# A minibinder for an H-type lectin domain

The target is an H-type lectin domain-containing protein from Rhodobacterales.

Target sequence: MLLDRDQTAELPSPVGPSVRPNHNTIREPAPPNGTGRPSGQTVLQLPAGMILASGEQELFNHVNPNDFMWTGHGARSVSRMIVFQRPFRDKPDVTYGLSSFDCSKAQNLRYRVDVGRTGQQGFRITLHIWGDTKIARCTIRWQAIGVG

Starting binder, 94 residues: NEIEKILEKMKETIKIMIRILKENAEYYAEKISEVEKEKKEAKKEGKSKKEIDQINMKLNSLYQQYIDDAENILKVNESRLFKLEEELKEAKKQ

The two are predicted to dock like this:
Amino acid sequence: MLLDRDQTAELPSPVGPSVRPNHNTIREPAPPNGTGRPSGQTVLQLPAGMILASGEQELFNHVNPNDFMWTGHGARSVSRMIVFQRPFRDKPDVTYGLSSFDCSKAQNLRYRVDVGRTGQQGFRITLHIWGDTKIARCTIRWQAIGVG
Amino acid sequence: NEIEKILEKMKETIKIMIRILKENAEYYAEKISEVEKEKKEAKKEGKSKKEIDQINMKLNSLYQQYIDDAENILKVNESRLFKLEEELKEAKKQ
């Protein structure tokens, strides 16, 4: 299973990566929406002008033989930008939890999650792995609280 | 007045969107550059086709992550601008 024979023309500006569908599945997937699913957020009004926003974000679903978080080796990572449906007036405080995590039993589990670049309109979350760690799927649930 | 306030919010929305899009591009350009260096070193060291394919998979995923994040930034801010346009129409009726 190789990158297809036309993979070498990856231009930075244009989008064009070929994403192949899964051939093998070893897990029960949640309904993924990897593109344009900002509508998974809820916003709760709190006293004193505070807002609690929350949502769920699939970071990746790597169940195919070519998916590097599942079949790769060494340092690897996947990142997603979370963009709030309603921006905060000030930088909010963000917390997260894993809501789906599908890893191989045969390897040591080595991972780190970073939450960074938090601002009024969003934050970036990154899952890092290294060594021979294999993770097929990761979904996070996040909460942000701040002045609305 | 109310119309001026709405127009200023539209300008600020666009300014912030451009800033975030630039930050997103810079983030992925750095990550792609790091993986391209890894690929060059792997080829010089004579790494296997499977090892090179793994690096190419990382590159492809980075491009897809960039596109997904950029599309989300645009979609959310387009929604905000649409709402401001509707507010502007209502303010002009007053």
């Amino acid at each position: 299973m190789l990158l297809d024979r036309d993979q070498t023309a990856e231009l930075p500006s244009p989008v064009g990566p070929s994403v192949r569908p899964n051939h093998n599945t070893i897990r029960e997937p949640a309904p993924p929406n990897g593109t344009g699913r900002p509508s998974g957020q809820t916003v709760l009004q709190l006293p004193a002008g505070m807002i609690l926003a929350s949502g769920e974000q699939e970071l990746f679903n790597h169940v195919n033989p070519n998916d590097f978080m599942w079949t790769g080796h060494g340092a690897r990572s996947v990142s997603r930008m979370i963009v709030f449906q309603r921006p905060f007036r000030d930088k909010p405080d963000v917390t997260y939890g894993l809501s789906s995590f599908d890893c191989s039993k045969a390897q040591n589990l080595r991972y780190r999650v970073d939450v960074g670049r938090t601002g009024q309109q969003g934050f970036r979350i990154t899952l890092h792995i290294w060594g021979d760690t294999k993770i097929a799927r990761c979904t996070i649930r996040w909460q942000a609280i701040g002045v609305g | 007045n109310e119309i001026e306030k709405i127009l200023e919010k539209m300008k600020e929305t666009i300014k912030i969107m451009i800033r975030i899009l630039k930050e997103n591009a810079e983030y992925y350009a750095e990550k792609i550059s790091e993986v391209e260096k890894e690929k060059k070193e792997a080829k010089k060291e004579g790494k296997s086709k499977k090892e090179i394919d793994q690096i190419n998979m990382k590159l492809n995923s980075l491009y897809q992550q960039y596109i997904d994040d950029a599309e989300n930034i645009l979609k959310v801010n387009e929604s905000r601008l649409f709402k401001l346009e509707e507010e502007l129409k209502e303010a002009k009726k007053q």

Every structure and effect described here comes from a computed model of the complex, not from a measurement.

## The second helix and the loop around target His73

Step 1 changes lysine 75 to proline in the binder's second helix, where the lysine makes no lasting contact with the target. Following this change, predicted binding is greatly reduced, and the binder has no reliable placement. Proline lacks a backbone amide hydrogen, so it probably disrupts the helix that carries most of the interface. The starting design remains the current lead.

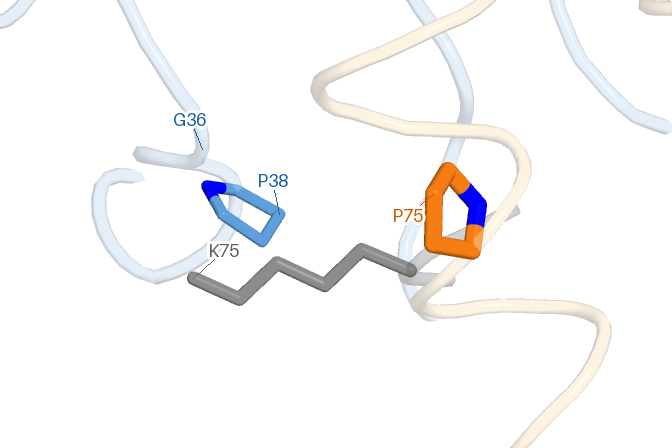
Lysine 75 to proline, overlaid on the earlier pose near target Gly36 and Pro38, with the old side chain gray, the new one orange and target residues blue. In every panel, a dashed line is a polar contact in that particular model; a bond that most other predictions lack is treated as absent in the text.

Step 2 changes glutamine 54 to asparagine. The glutamine, also on the second helix, only grazes target Thr71, Gly72 and His73. All told, the variant is predicted to bind much more strongly, and it becomes the current lead. Asn54 rests against target His73 and hydrogen-bonds to its backbone, suggesting that the shorter amide fits this loop better. The binder also shifts: its Glu51 gains a hydrogen bond to His73, and its Lys58 meets target Arg76.

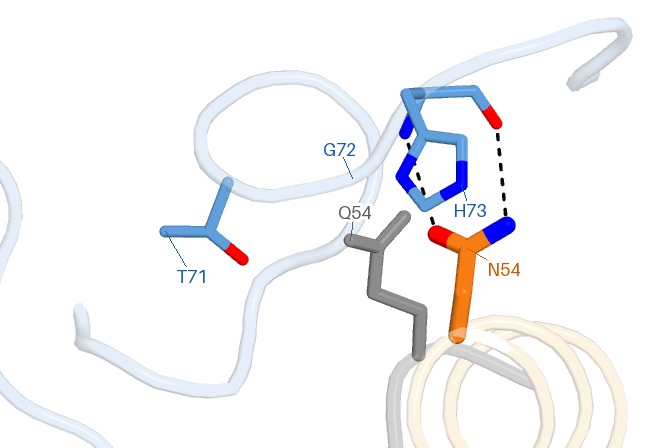
Glutamine 54 to asparagine, with target Thr71, Gly72 and His73.

Step 3 changes lysine 58 to glutamate. The lysine lies against target Phe68 and Arg76 and hydrogen-bonds to the backbone of target Ala75. The binder is now expected to bind more readily, and this change is kept too.

Glu58 retains only the Phe68 contact, and the pose moves again. Binder Met57 reaches target Thr71, while binder Ser79 and Arg80 gain hydrogen bonds to target Gln85 and the Phe84 backbone, respectively. The bond from binder Asn24 to target Arg124 is lost. Removing a positive charge beside target Arg76 may help the binder settle, although no new salt bridge appears.

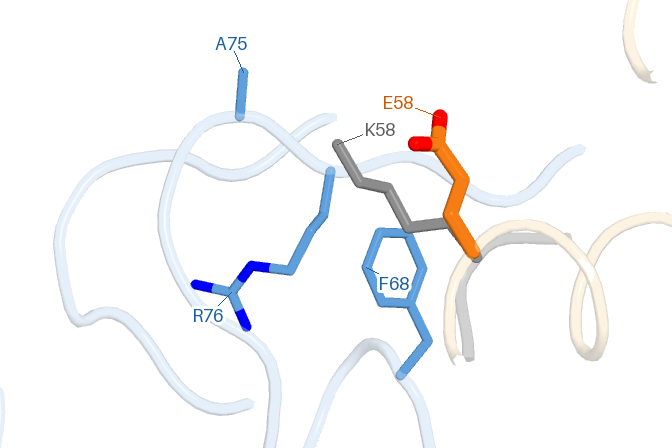
Lysine 58 to glutamate, with target Phe68, Ala75 and Arg76.

## The face opposite target residues 80 to 87

Step 4 combines methionine 17 to histidine, lysine 31 to arginine and asparagine 72 to glycine. The first two sit on the first helix without steady target contacts, while Asn72, on the second, hydrogen-bonds to the backbone of target Met81. Following these changes, modelled binding is enhanced, and all three enter the current lead.

His17 and Arg31 still make no steady contact, and Gly72 just brushes target Arg80. Binder Ile20 moves from target Met81 to Val83, binder Asn24 regains target Arg124, and the backbone of binder Asp68 hydrogen-bonds to target Arg80. Glycine may leave room for a closer fit, but no single change can be credited.

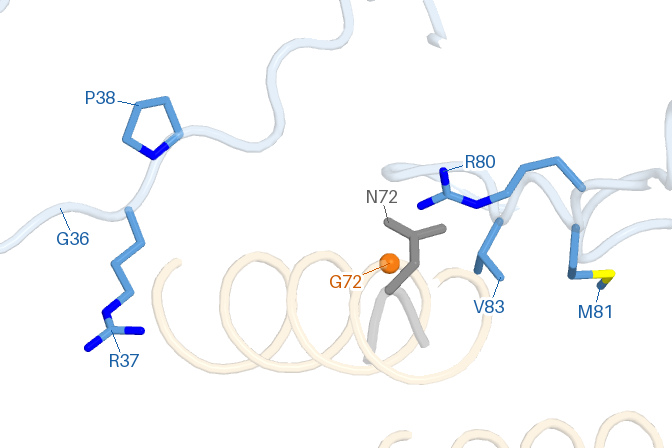
Asparagine 72 to glycine, with nearby target residues including Arg80, Met81 and Val83.

Step 5 changes the binder's arginine 80 to methionine. Late in the second helix, this arginine hydrogen-bonds to target Gln121 and the backbones of Phe84 and Gln85, and lies against Gln85 and Pro87. All told, the variant is predicted to bind far more weakly and is dropped. No dependable pose emerges, plausibly because methionine offers length but cannot donate the side-chain hydrogen bonds.

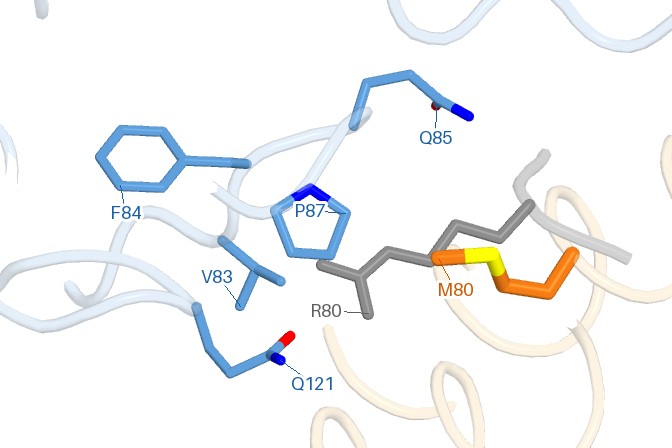
Arginine 80 to methionine, overlaid on the earlier pose with target Phe84, Gln85, Pro87 and Gln121.

Step 6 changes valine 76 to glutamine, one turn earlier, where the valine sits against target Val83. The binder is now expected to bind much less readily, so valine stays. Gln76 still touches Val83, but the binder shifts and loses two hydrogen bonds, from its Ser79 to target Gln85 and from its Arg80 to target Gln121. A longer, polar side chain seems to disturb a compact hydrophobic contact that positions its neighbors.

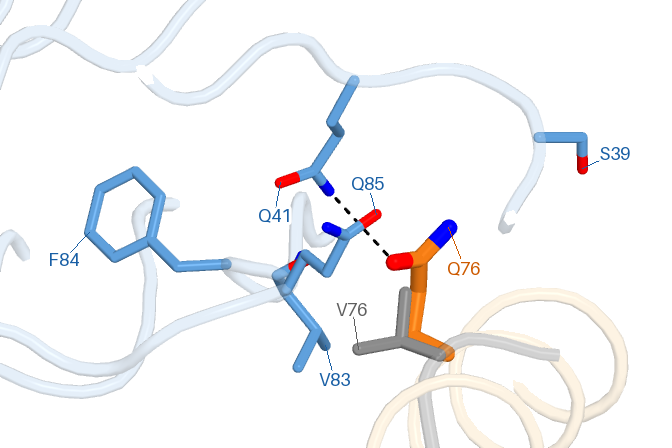
Valine 76 to glutamine, with target Ser39, Gln41, Val83, Phe84 and Gln85.

Step 7 combines glutamate 12 to aspartate, valine 76 to glutamine and serine 79 to asparagine. Glu12, on the first helix, has no steady partner. Val76 meets target Val83, and Ser79 touches target Ser39 and hydrogen-bonds to Gln85. Following these changes, predicted binding falls sharply, no convincing pose is found, and the current lead stands. Gln76 is costly on its own and may explain much of this, leaving the other two effects unknown.

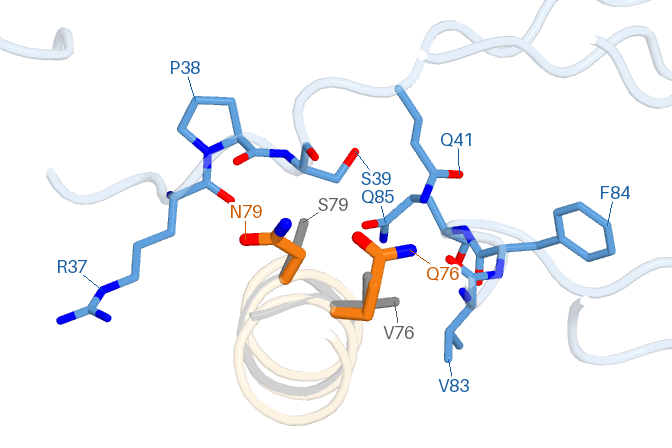
Valine 76 to glutamine and serine 79 to asparagine, overlaid on the earlier pose near target Ser39, Val83 and Gln85.

Step 8 changes the binder's arginine 80 to leucine, at the position that bonds to target Phe84, Gln85 and Gln121. All told, this variant is computed to bind far more weakly and is set aside, with no trustworthy pose. Leucine and methionine differ in shape but both lack charge and side-chain donors, which suggests that the site needs arginine's polar end.

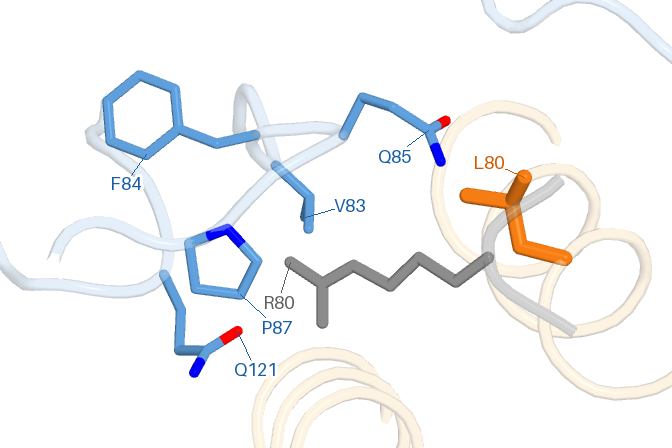
Arginine 80 to leucine, overlaid on the earlier pose with target Phe84, Gln85, Pro87 and Gln121.

Step 9 changes aspartate 68 to tyrosine in the middle of the second helix. The aspartate hydrogen-bonds to target Arg80 through its backbone. The binder is now predicted to bind much less readily, and the change is discarded. Its placement becomes uncertain. Tyrosine could in principle make the same backbone bond, so the likelier causes are its bulk or the loss of negative charge near that arginine.

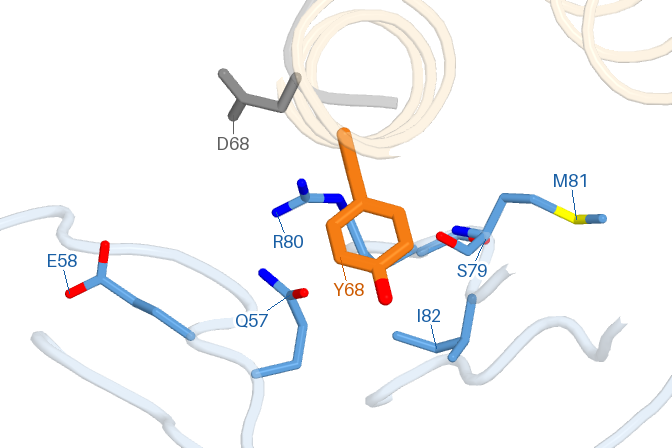
Aspartate 68 to tyrosine, overlaid on the earlier pose near target Ser79, Arg80 and Met81.

Step 10 changes glutamate 78 to valine, at a second-helix position with no lasting target contact. Following this change, modelled binding is greatly reduced, no reliable pose remains, and glutamate is retained. The contacts do not explain this result, though valine's weaker preference for helices may contribute.

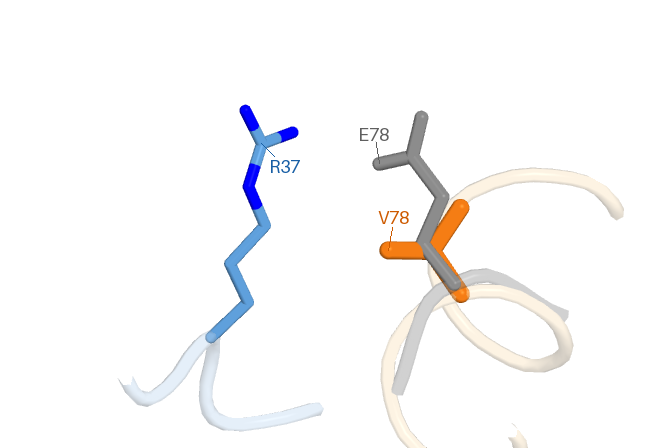
Glutamate 78 to valine, overlaid on the earlier pose near target Arg37.

## The first helix and the contacts near target Phe68

Step 11 combines isoleucine 14 to valine, isoleucine 16 to alanine and isoleucine 20 to valine, all on the first helix. Ile14 has no steady target contact, Ile16 leans on target Gln121, and Ile20 touches both Gln121 and Val83. All told, the variant is expected to bind far more weakly and is not kept. The model cannot place it with confidence. Three smaller side chains may loosen packing at the interface or within the binder, but their effects cannot be separated.

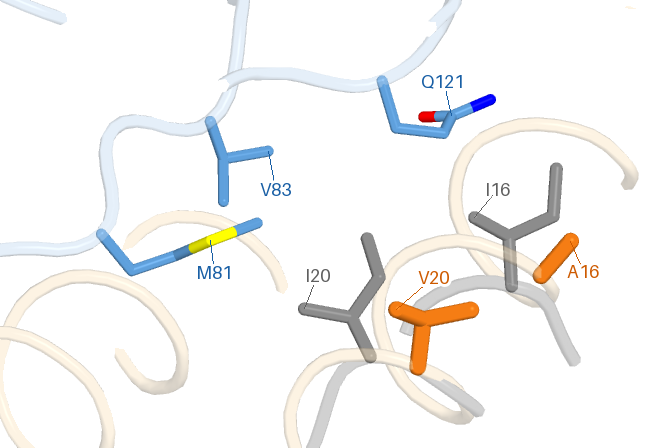
Isoleucine 16 to alanine and isoleucine 20 to valine, overlaid on the earlier pose with target Met81, Val83 and Gln121.

Step 12 changes asparagine 54 to threonine. The asparagine rests on target His73 and bonds to its backbone. The binder is now predicted to bind less readily, so Asn54 stays. Thr54 preserves the backbone bond but lies against target Gly72 and Arg76 instead of His73. Since glutamine also does worse here, asparagine's advantage probably lies in combining that bond with close packing on His73.

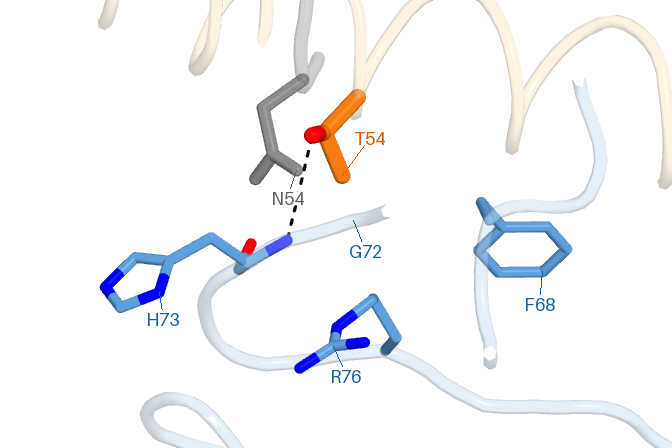
Asparagine 54 to threonine, with target Phe68, Gly72, His73 and Arg76.

Step 13 combines tyrosine 27 to alanine, lysine 50 to proline and glycine 72 to aspartate. Tyr27, on the first helix, lies against target Arg117 and Arg124. On the second, Lys50 touches target His73 and Gly72 grazes target Arg80. Following these changes, predicted binding drops steeply, without a credible pose, and the current lead holds. The missing ring, a proline in a helix and crowding at position 72 are all possible causes.

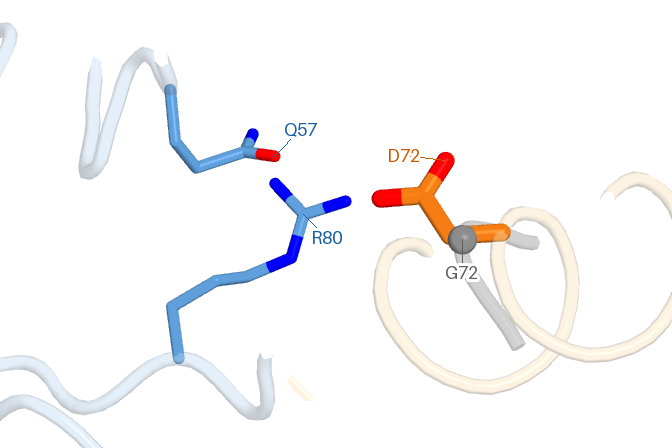
Glycine 72 to aspartate, overlaid on the earlier pose with target Gln57 and Arg80.

Step 14 changes tyrosine 27 to histidine alone, replacing the ring that meets target Arg117 and Arg124. All told, the variant is computed to bind far more weakly, its pose is unresolved, and tyrosine stays. A large, electron-rich ring makes a good surface for arginines, and the smaller histidine probably serves them less well.

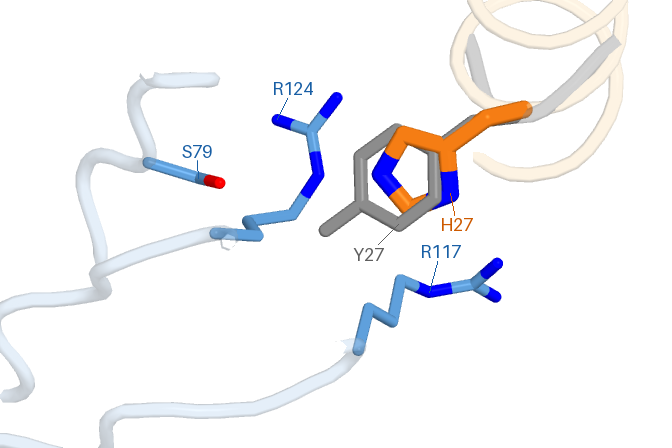
Tyrosine 27 to histidine, overlaid on the earlier pose with target Ser79, Arg117 and Arg124.

Step 15 changes serine 61 to arginine on the second helix, where the serine sits against target Phe68. The binder is now expected to bind much less readily, and the change is dropped. No well-defined pose is found. Arginine may be too large for this close approach, and it adds positive charge near target Arg76.

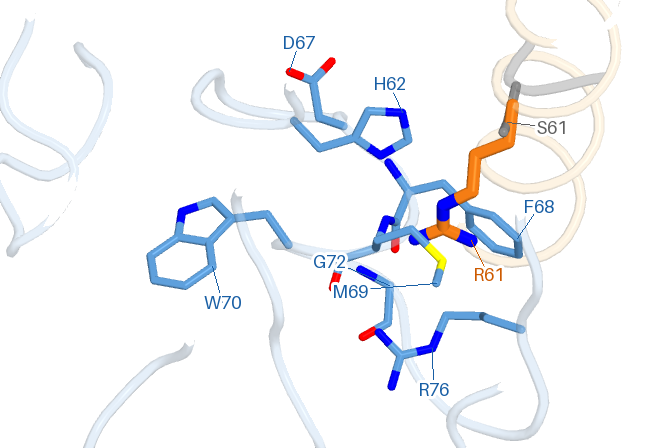
Serine 61 to arginine, overlaid on the earlier pose near target His62, Phe68 and Arg76.

## The interface as a whole

The best design is the lead from step 4, carrying His17, Arg31, Asn54, Glu58 and Gly72. Its interface is modelled with confidence, and it is predicted to bind much more strongly than the starting design.

Final sequence: NEIEKILEKMKETIKIHIRILKENAEYYAERISEVEKEKKEAKKEGKSKKEIDNINMELNSLYQQYIDDAEGILKVNESRLFKLEEELKEAKKQ

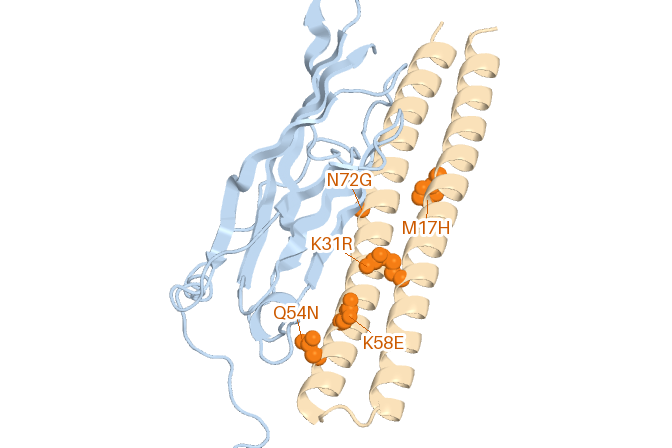
The final complex, with the target pale blue, the binder pale orange and side chains that differ from the start shown as orange spheres.

The predictions favor a long second helix anchored at both ends of its contact surface. At one end, binder Asn54 fits target His73, while glutamate at 58 and a small serine at 61 suit the patch around target Phe68. At the other, compact, hydrophobic Val76 meets target Val83, and binder Arg80 supplies hydrogen bonds to target Phe84, Gln85 and Gln121.

Between them, binder Asp69 forms salt bridges with target Arg80 and Arg124, and binder Gln65 bonds to the backbone of target Ser79. Both persist from the start, though neither is tested by a change. On the first helix, the predictions favor tyrosine at 27 against the target's arginines. Support for the binder's Ile16, Ile20 and Gly72 comes only from combined changes.

The choices to avoid, by these predictions, are bulky side chains at binder positions 61 and 68, a long polar one at 76 and a nonpolar one at 80. Proline at 75 and valine at 78 are also disfavored, so even positions with no steady target contact need care.